Target, the penicillinase repressor from Lachnospiraceae: MKELHELTKSELEIMKILWQADHDLLLSEILPLIEQKFNKSWKRQTVSTFLSHLIEKGVATSYRKGRYFYYRAIVTEDSYKLNEINNTVNFWCNGSVKNLISALCDQEKLSISQTEKIERILDELDN

Starting design, a 68-residue minibinder: SLASIYRVKFIIEIVEILIRETERQIKKYPKGSKMYKALIHKLNLLLELRDVFEEILQQFEAEYAAEN

Folding the sequences together gives this model.
């Protein structure tokens, strides 16, 4: 399974714009969305450079239609989030999302019934 | 506490990501296949897990509201 490259904060902000869009975006469409959502007034060249890095990292792609280039994500937001969670979990939780959930639950005073139900489900998911 | 509420919400988000990924995988297989049936079973477990944590979240939110 191929690991996704780690994204900088600025790169992730652009990816959030691409993931939320209902169509493939022109650079001219991305600029105002960044300002609106993240309150940043990046120059066109700056965003173009970030898009180039995202394409190199394999999370976005571009194509030409007429005179213009369009951009879209090629990994889903869920896939990226899951990969980030797995990377974090490999260090802290022995590579298991089950262990992450168990560790978070251990900080809570759950009833015995709740704990047993959760542990049963998590055990069955590992099979 | 407010920290407990946020922690349970985070767990629910993880479970919802797993649900959506499992739903995507189900579409790759014919109904009735061995893999389809296994993925449906996994999906049902994840839905049950989400239900348990949603109940826990409602409990924690009620306790927090009563304290504040």
């Amino acid at each position: 399974m191929k690991e996704l490259h780690e994204l900088t904060k600025s790169e992730l902000e652009i990816m959030k714009i691409l993931w939320q869009a209902d169509h493939d975006l022109l650079l001219s469409e991305i600029l105002p969305l960044i300002e609106q959502k993240f309150n940043k007034s990046w120059k066109r060249q700056t965003v173009s450079t970030f898009l180039s890095h995202l394409i190199e990292k394999g999370v976005a792609t571009s194509y030409r239609k007429g005179r213009y280039f369009y951009y879209r994500a090629i990994v889903t937001e869920d896939s990226y989030k899951l990969n980030e969670i797995n990377n974090t979990v490999n260090f802290w939780c022995n590579g298991s999302v089950k262990n992450l959930i168990s560790a978070l639950c251990d900080q809570e005073k759950l009833s015995i019934s709740q704990t047993e139900k959760i542990e049963r489900i998590l055990d069955e998911l590992d099979n | 506490s407010l920290a407990s509420i946020y922690r349970v919400k985070f767990i629910i988000e993880i479970v919802e990501i797993l649900i959506r990924e499992t739903e995507r995988q189900i579409k790759k297989y014919p109904k009735g296949s061995k893999m389809y049936k296994a993925l449906i079973h996994k999906l049902n477990l994840l839905l049950e897990l989400r239900d348990v944590f949603e109940e826990i979240l409602q409990q924690f939110e009620a306790e927090y509201a009563a304290e504040n």

The site is largely helical. Its nonpolar surface includes the target's Leu82, Ile85, Ile101, Leu104, Ile118, Ile121 and Leu125, accompanied by charged residues such as Asp78, Lys81, Glu108 and Arg120. The binder's first helix meets the target from Asp78 to Ile85 and again around Leu104, while its second helix meets residues from Ile101 to Leu125. Every residue numbered 78 or higher here belongs to the target, and the rest belong to the binder.

All the structures and effects that follow come from a structural model, so they are plausible predictions that no experiment has verified. Each design is compared with the parent sequence, meaning the best one so far.

Q: How is binding affected by changing the binder's glutamate 13 to phenylalanine, isoleucine 17 to leucine and phenylalanine 53 to arginine?

A: Negatively, the model predicts, so the starting design remains the parent sequence. On the first helix, Glu13 forms a salt bridge with the target's Lys81, whereas Phe13 only grazes Lys81 and Ile85. Leu17 keeps Lys81 but trades Leu82 for Asp78. On the second helix, Arg53 holds on to Ile118 and pairs with Glu108, but gives up the ring's contacts with Ile101 and Cys105, while the binder's Ser4 and Arg7 let go of Glu108. A charge among nonpolar neighbours may be costly, though the three substitutions cannot be judged separately.

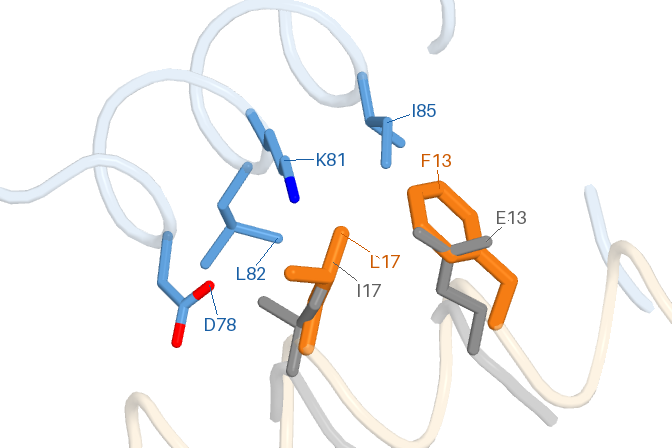
Isoleucine 17 to leucine and glutamate 13 to phenylalanine, with old side chains in gray, new ones in orange, and the target's Asp78, Lys81, Leu82 and Ile85 in blue. Dashes in these pictures mark polar contacts in a single prediction; only those that persist from model to model count as bonds in the text.

Q: Would isoleucine 56 to glutamine be considered an affinity-maturing change?

A: No, it erodes predicted affinity and is dropped. Ile56, on the second helix, rests against the target's Leu110 and Gln114. Gln56 still reaches Leu110 and makes a hydrogen bond to Gln114, but the binder's Gln59 loses its own bond to that residue. The design seems to exchange one hydrogen bond for another while sacrificing a nonpolar side chain.

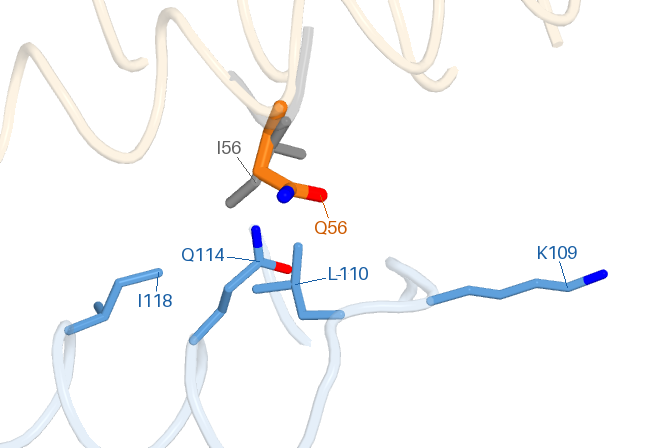
Isoleucine 56 to glutamine, beside the target's Lys109, Leu110, Gln114 and Ile118.

Q: Tighter or looser binding after arginine 7 to aspartate?

A: Neither, really, as modelled, and the parent sequence stands. Arg7, on the first helix, hydrogen-bonds to the target's Gln107 and forms a salt bridge with Glu108. Asp7 loses these and sets a negative charge near Glu108, and the binder's Phe10 comes off Leu104. The contacts do not explain why this costs so little; perhaps water screens the charges here.

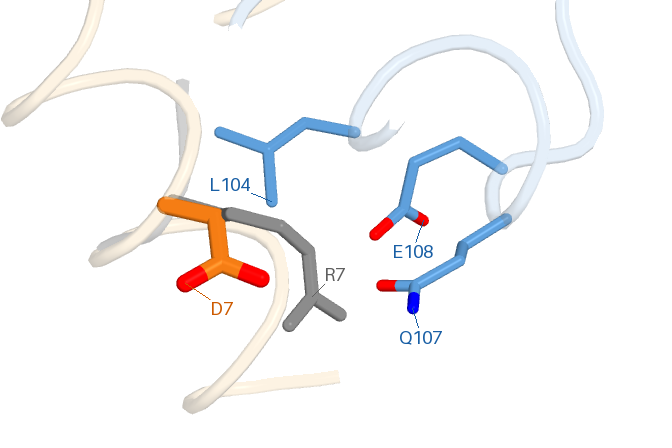
Arginine 7 to aspartate, with the target's Leu104, Gln107 and Glu108.

Q: Does glutamate 21 to aspartate impair binding to the target?

A: No, it improves predicted binding, and Asp21 enters the parent sequence. Glu21, on the first helix, has no lasting contact with the target, while the shorter aspartate lies against Leu82. Nearby, the binder's Ile17 gains Ile85, and Arg24 forms a salt bridge with Asp78. Since the charge is unchanged, the benefit probably comes from a closer fit along this stretch of helix.

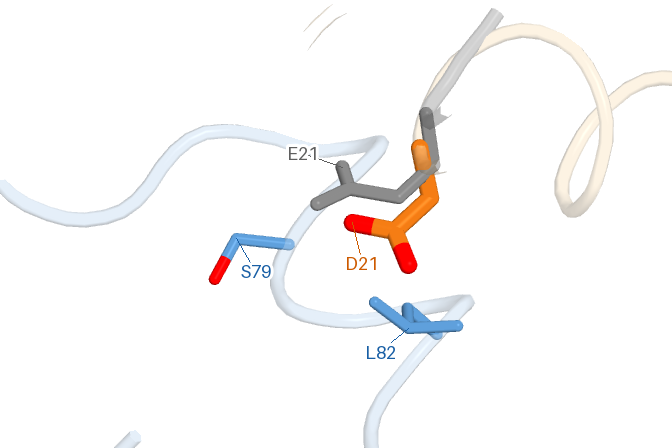
Glutamate 21 to aspartate, near the target's Ser79 and Leu82.

Q: Suppose arginine 7 to phenylalanine, isoleucine 17 to methionine and leucine 18 to glutamate are introduced into the first helix. What happens to binding?

A: It is expected to weaken, and none of them is kept. Phe7 lies against the target's Leu100 and Leu104, giving up arginine's links to Gln107 and Glu108. Met17 loses isoleucine's hold on Lys81, Leu82 and Ile85, and Glu18 lacks even leucine's faint contact with Leu82 and Val97. The binder shifts on the target, and its Glu13 parts from Lys81. Lost nonpolar packing around Leu82 is a plausible cause, but no substitution is tested alone.

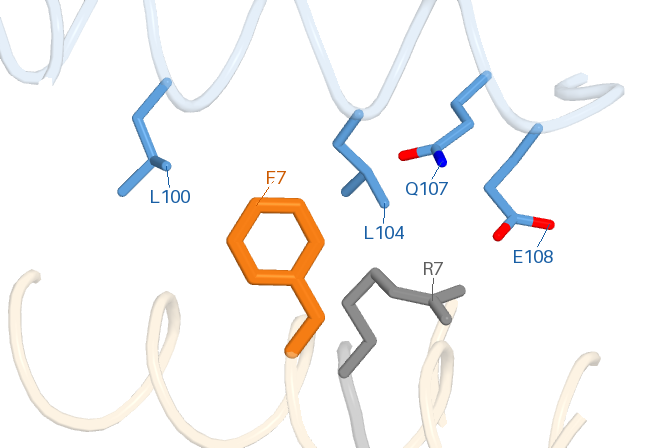
Arginine 7 to phenylalanine, with the target's Leu100, Leu104, Gln107 and Glu108.

Q: How is binding affected by glutamine 59 to glutamate?

A: It isn't, really, according to the prediction, so Gln59 stays. Either side chain, late in the second helix, hydrogen-bonds to the target's Gln114. Both can accept a bond from an amide, which may be why the added charge matters little.

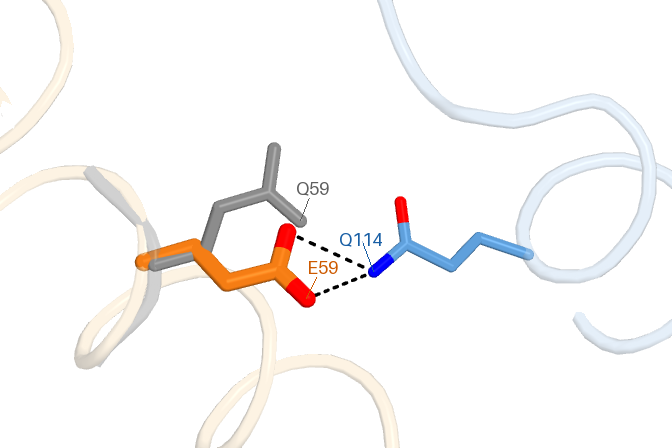
Glutamine 59 to glutamate, beside the target's Gln114.

Q: Would glutamate 48 to aspartate count as affinity maturation?

A: No, computed affinity stays flat, and Glu48 is retained. From the second helix, Glu48 forms a salt bridge with the target's Arg120 and leans on Ile121. The shorter Asp48 loses the bridge and only brushes Ile121, suggesting that this charge pair contributes little overall.

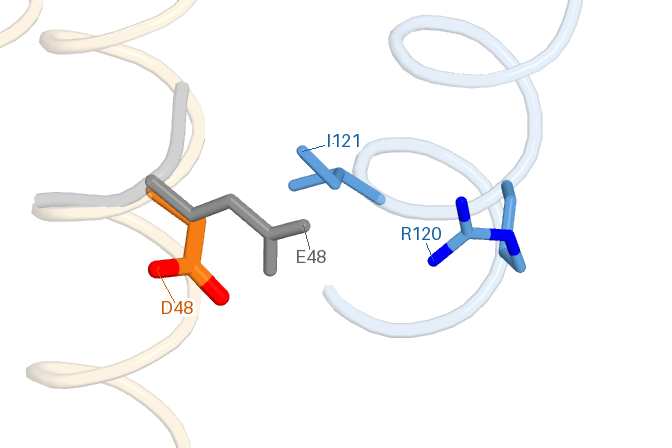
Glutamate 48 to aspartate, with the target's Arg120 and Ile121.

Q: Tighter or looser binding after phenylalanine 53 to tyrosine?

A: Tighter, the model predicts, and Tyr53 joins Asp21 in the parent sequence. Both rings sit against the target's Ile101, Cys105 and Ile118, so the aromatic packing survives. The new hydroxyl shows no hydrogen bond to the target, and the binder's Arg7 loses touch with Gln107. The contacts leave this gain unexplained.

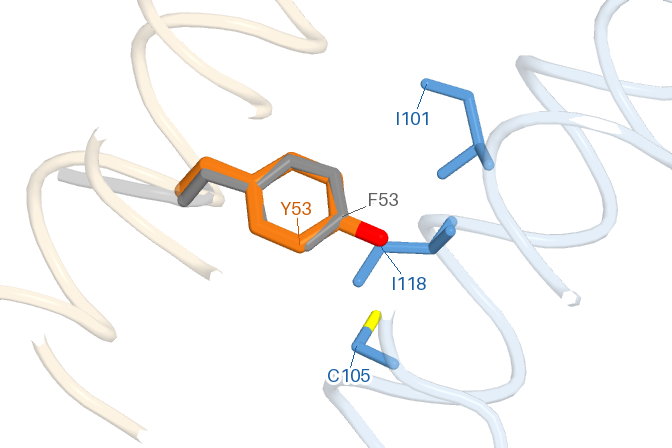
Phenylalanine 53 to tyrosine, among the target's Ile101, Cys105 and Ile118.

Q: With Tyr53 in place, does glutamine 59 to glutamate impair binding?

A: No; modelled binding is left intact, and the parent sequence is unchanged. Glu59 again preserves glutamine's hydrogen bond to the target's Gln114 and adds no contact.

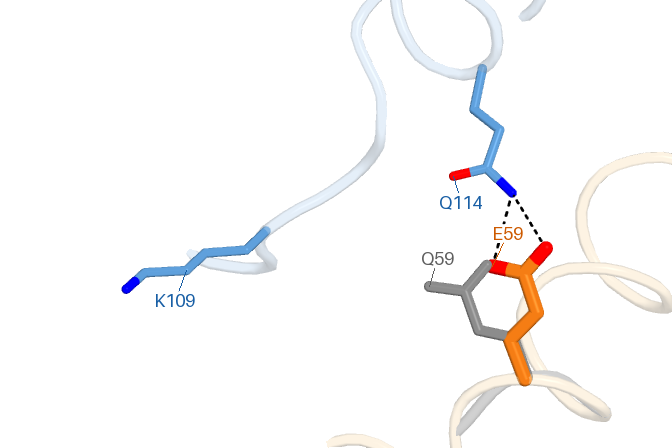
Glutamine 59 to glutamate, near the target's Lys109 and Gln114.

Q: Suppose the first helix receives tyrosine 6 to proline, isoleucine 17 to valine and leucine 18 to tyrosine. What happens to binding?

A: It is predicted to improve, and all three substitutions pass into the parent sequence. Position 6 has no regular partner on the target before or after, and the smaller Val17 keeps isoleucine's contacts with Lys81, Leu82 and Ile85. Where Leu18 only skims Leu82, Tyr18 settles against Leu82 and Ile85 and hydrogen-bonds to Asn86. The binder's Arg20 also gains packing against Asp78. A ring with a polar tip suits a nonpolar patch bordered by an amide, but Tyr18's share of the gain cannot be separated from those of its companions.

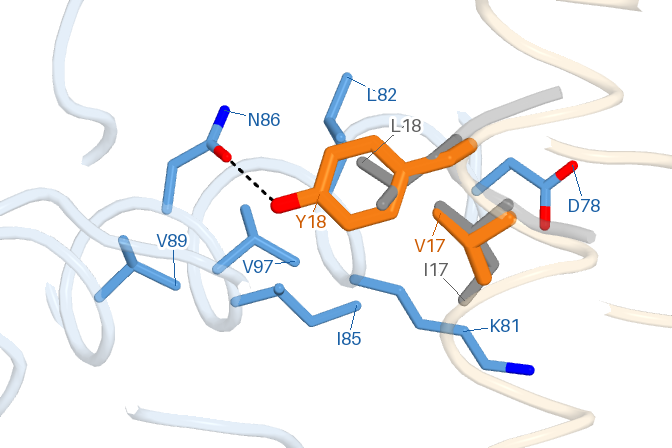
Isoleucine 17 to valine and leucine 18 to tyrosine, with target residues including Lys81, Leu82, Ile85 and Asn86.

Q: How is binding affected by leucine 49 to arginine?

A: Very negatively, in the prediction, so Leu49 stays. This second-helix leucine nestles among the target's Ile118, Ile121 and Leu122. With arginine there, the model cannot place the binder reliably, so there are no new contacts to read. The likely difficulty is fitting a long, charged side chain into a hydrocarbon environment.

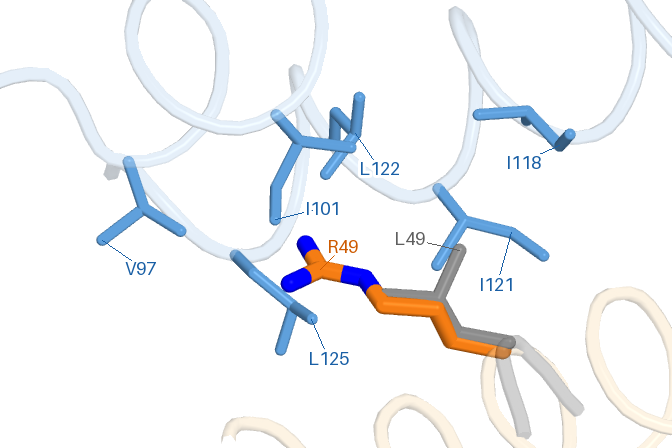
Leucine 49 to arginine, with target residues including Ile118, Ile121, Leu122 and Leu125.

Q: Would glutamine 59 to glutamate be affinity-maturing in the present parent sequence?

A: No, predicted affinity stays level, and the substitution is left out. The hydrogen bond to the target's Gln114 persists with either residue, apparently regardless of the changes on the other helix.

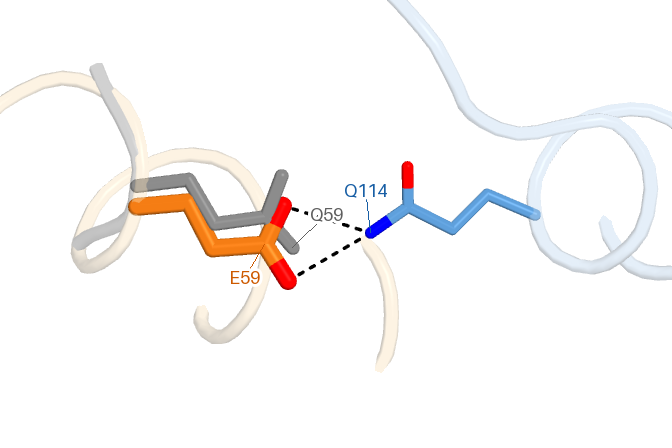
Glutamine 59 to glutamate, shown with the target's Gln114.

Q: Tighter or looser binding after valine 17 to threonine, tyrosine 53 to phenylalanine and glutamine 59 to glutamate?

A: Looser, as computed, and the parent sequence holds. Thr17 keeps valine's contacts with the target's Lys81, Leu82 and Ile85, Phe53 adds Cys105 to Ile101 and Ile118, and Glu59 still bonds to Gln114. Elsewhere, the binder's Ser4 and Arg7 gain polar links to Glu108 and Tyr18 reaches Val97, while Ile11 loses Ile101 and Phe60 loses Lys109. Glu59 is neutral alone, so suspicion falls on undoing the favorable Tyr53, on bringing threonine's hydroxyl to a nonpolar patch, or on both.

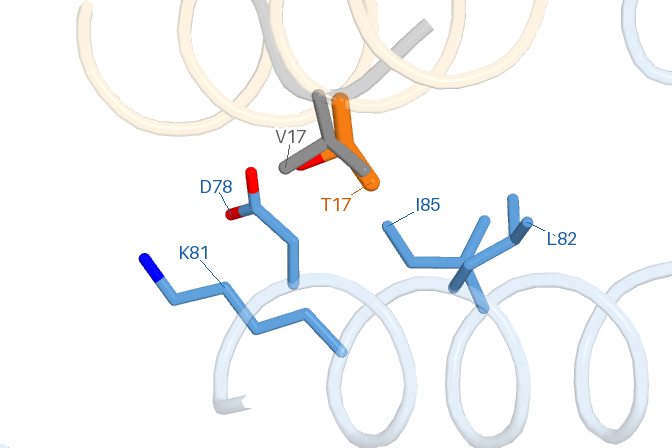
Valine 17 to threonine, beside the target's Asp78, Lys81, Leu82 and Ile85.

Q: Does glutamine 58 to proline impair binding?

A: No; predicted binding is about the same, and Gln58 remains. Neither residue holds a contact with the target, though the binder's Val52 picks up Gln114 and Phe60 picks up Leu110. Proline usually disturbs a helix, and may be tolerated here because it comes late in the second helix and off the interface.

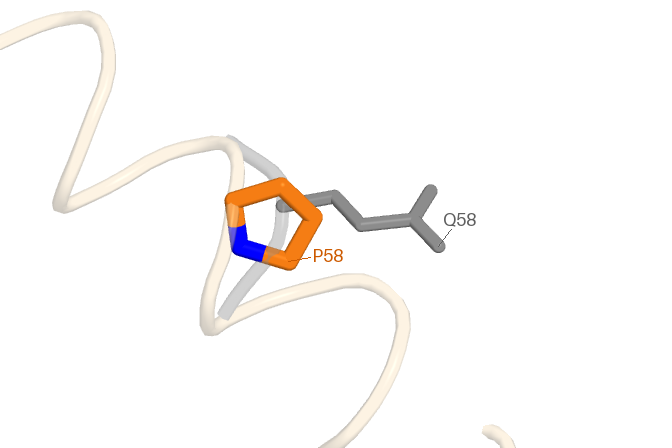
Glutamine 58 to proline, with no target residue close enough to draw.

Q: Suppose arginine 24 to glutamine, glutamate 48 to leucine and leucine 49 to tyrosine are introduced. What happens to binding?

A: It is expected to weaken greatly, and the design is discarded. In the parent sequence, Arg24 and Glu48 form salt bridges with the target's Asp78 and Arg120, respectively, and Leu49 lies among Ile118, Ile121 and Leu122. The new design yields no trustworthy bound arrangement. Given the earlier results at positions 48 and 49, a tyrosine too bulky or polar for leucine's place is a reasonable suspect, though the other substitutions may contribute.

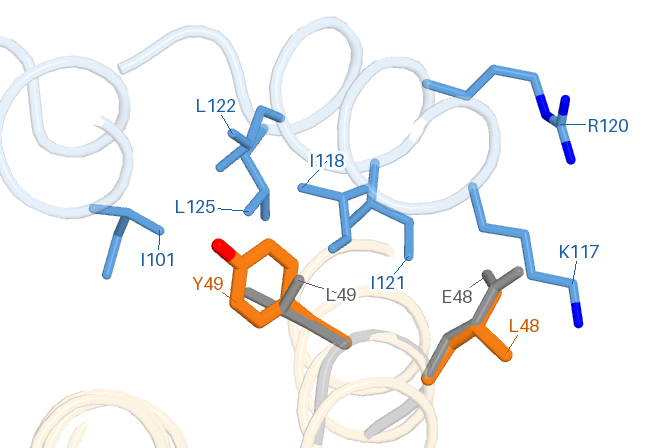
Leucine 49 to tyrosine and glutamate 48 to leucine, with target residues including Ile118, Arg120, Ile121 and Leu122.

Q: How is binding affected by glutamate 54 to glutamine?

A: Hardly at all, the model predicts, and Glu54 is kept. Neither side chain at this second-helix position engages the target consistently, so removing the charge probably leaves the interface undisturbed.

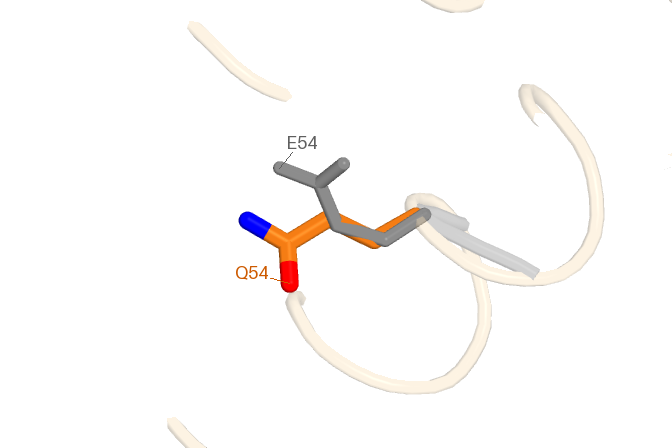
Glutamate 54 to glutamine, with no target residue near enough to show.

The best design overall carries tyrosine 6 to proline, isoleucine 17 to valine, leucine 18 to tyrosine, glutamate 21 to aspartate and phenylalanine 53 to tyrosine. It is predicted to bind far better than the starting design, and its interface is modelled with confidence.

Its sequence: SLASIPRVKFIIEIVEVYIRDTERQIKKYPKGSKMYKALIHKLNLLLELRDVYEEILQQFEAEYAAEN

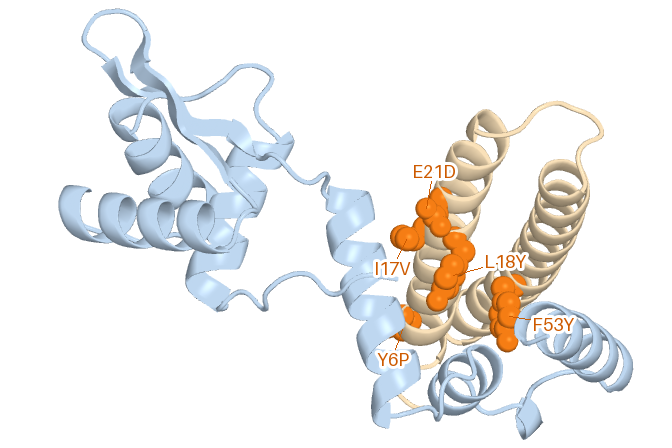
The whole final complex, with the target in pale blue, the binder in pale orange and the side chains that differ from the start as orange spheres.

So what does this target want from a binder? The predictions favor nonpolar coverage from both helices. On the first, Phe10 and Ile11 cover the target's Leu104, while Ile14, Val17 and Tyr18 cover the patch around Leu82 and Ile85, with the tyrosine also bonding to Asn86. A short aspartate is preferred to glutamate at 21, flanked by Arg20 and Arg24, which pair with the target's Asp78. On the second helix, Leu45, Leu46, Leu49 and Val52 line the target's helix from Lys117 to Leu125. Here the predictions favor leucine at 49, tyrosine over phenylalanine at 53, and nonpolar isoleucine over glutamine at 56.

Above all, they argue against a charged or bulky replacement for Leu49. Designs with arginine at 53, glutamate at 18, or leucine, methionine or threonine at 17 also fare worse, though always alongside other substitutions. The single substitutions tried at 7, 48, 54, 58 and 59 barely move predicted binding, even when a salt bridge is lost, so the predictions favor protecting the nonpolar fit first.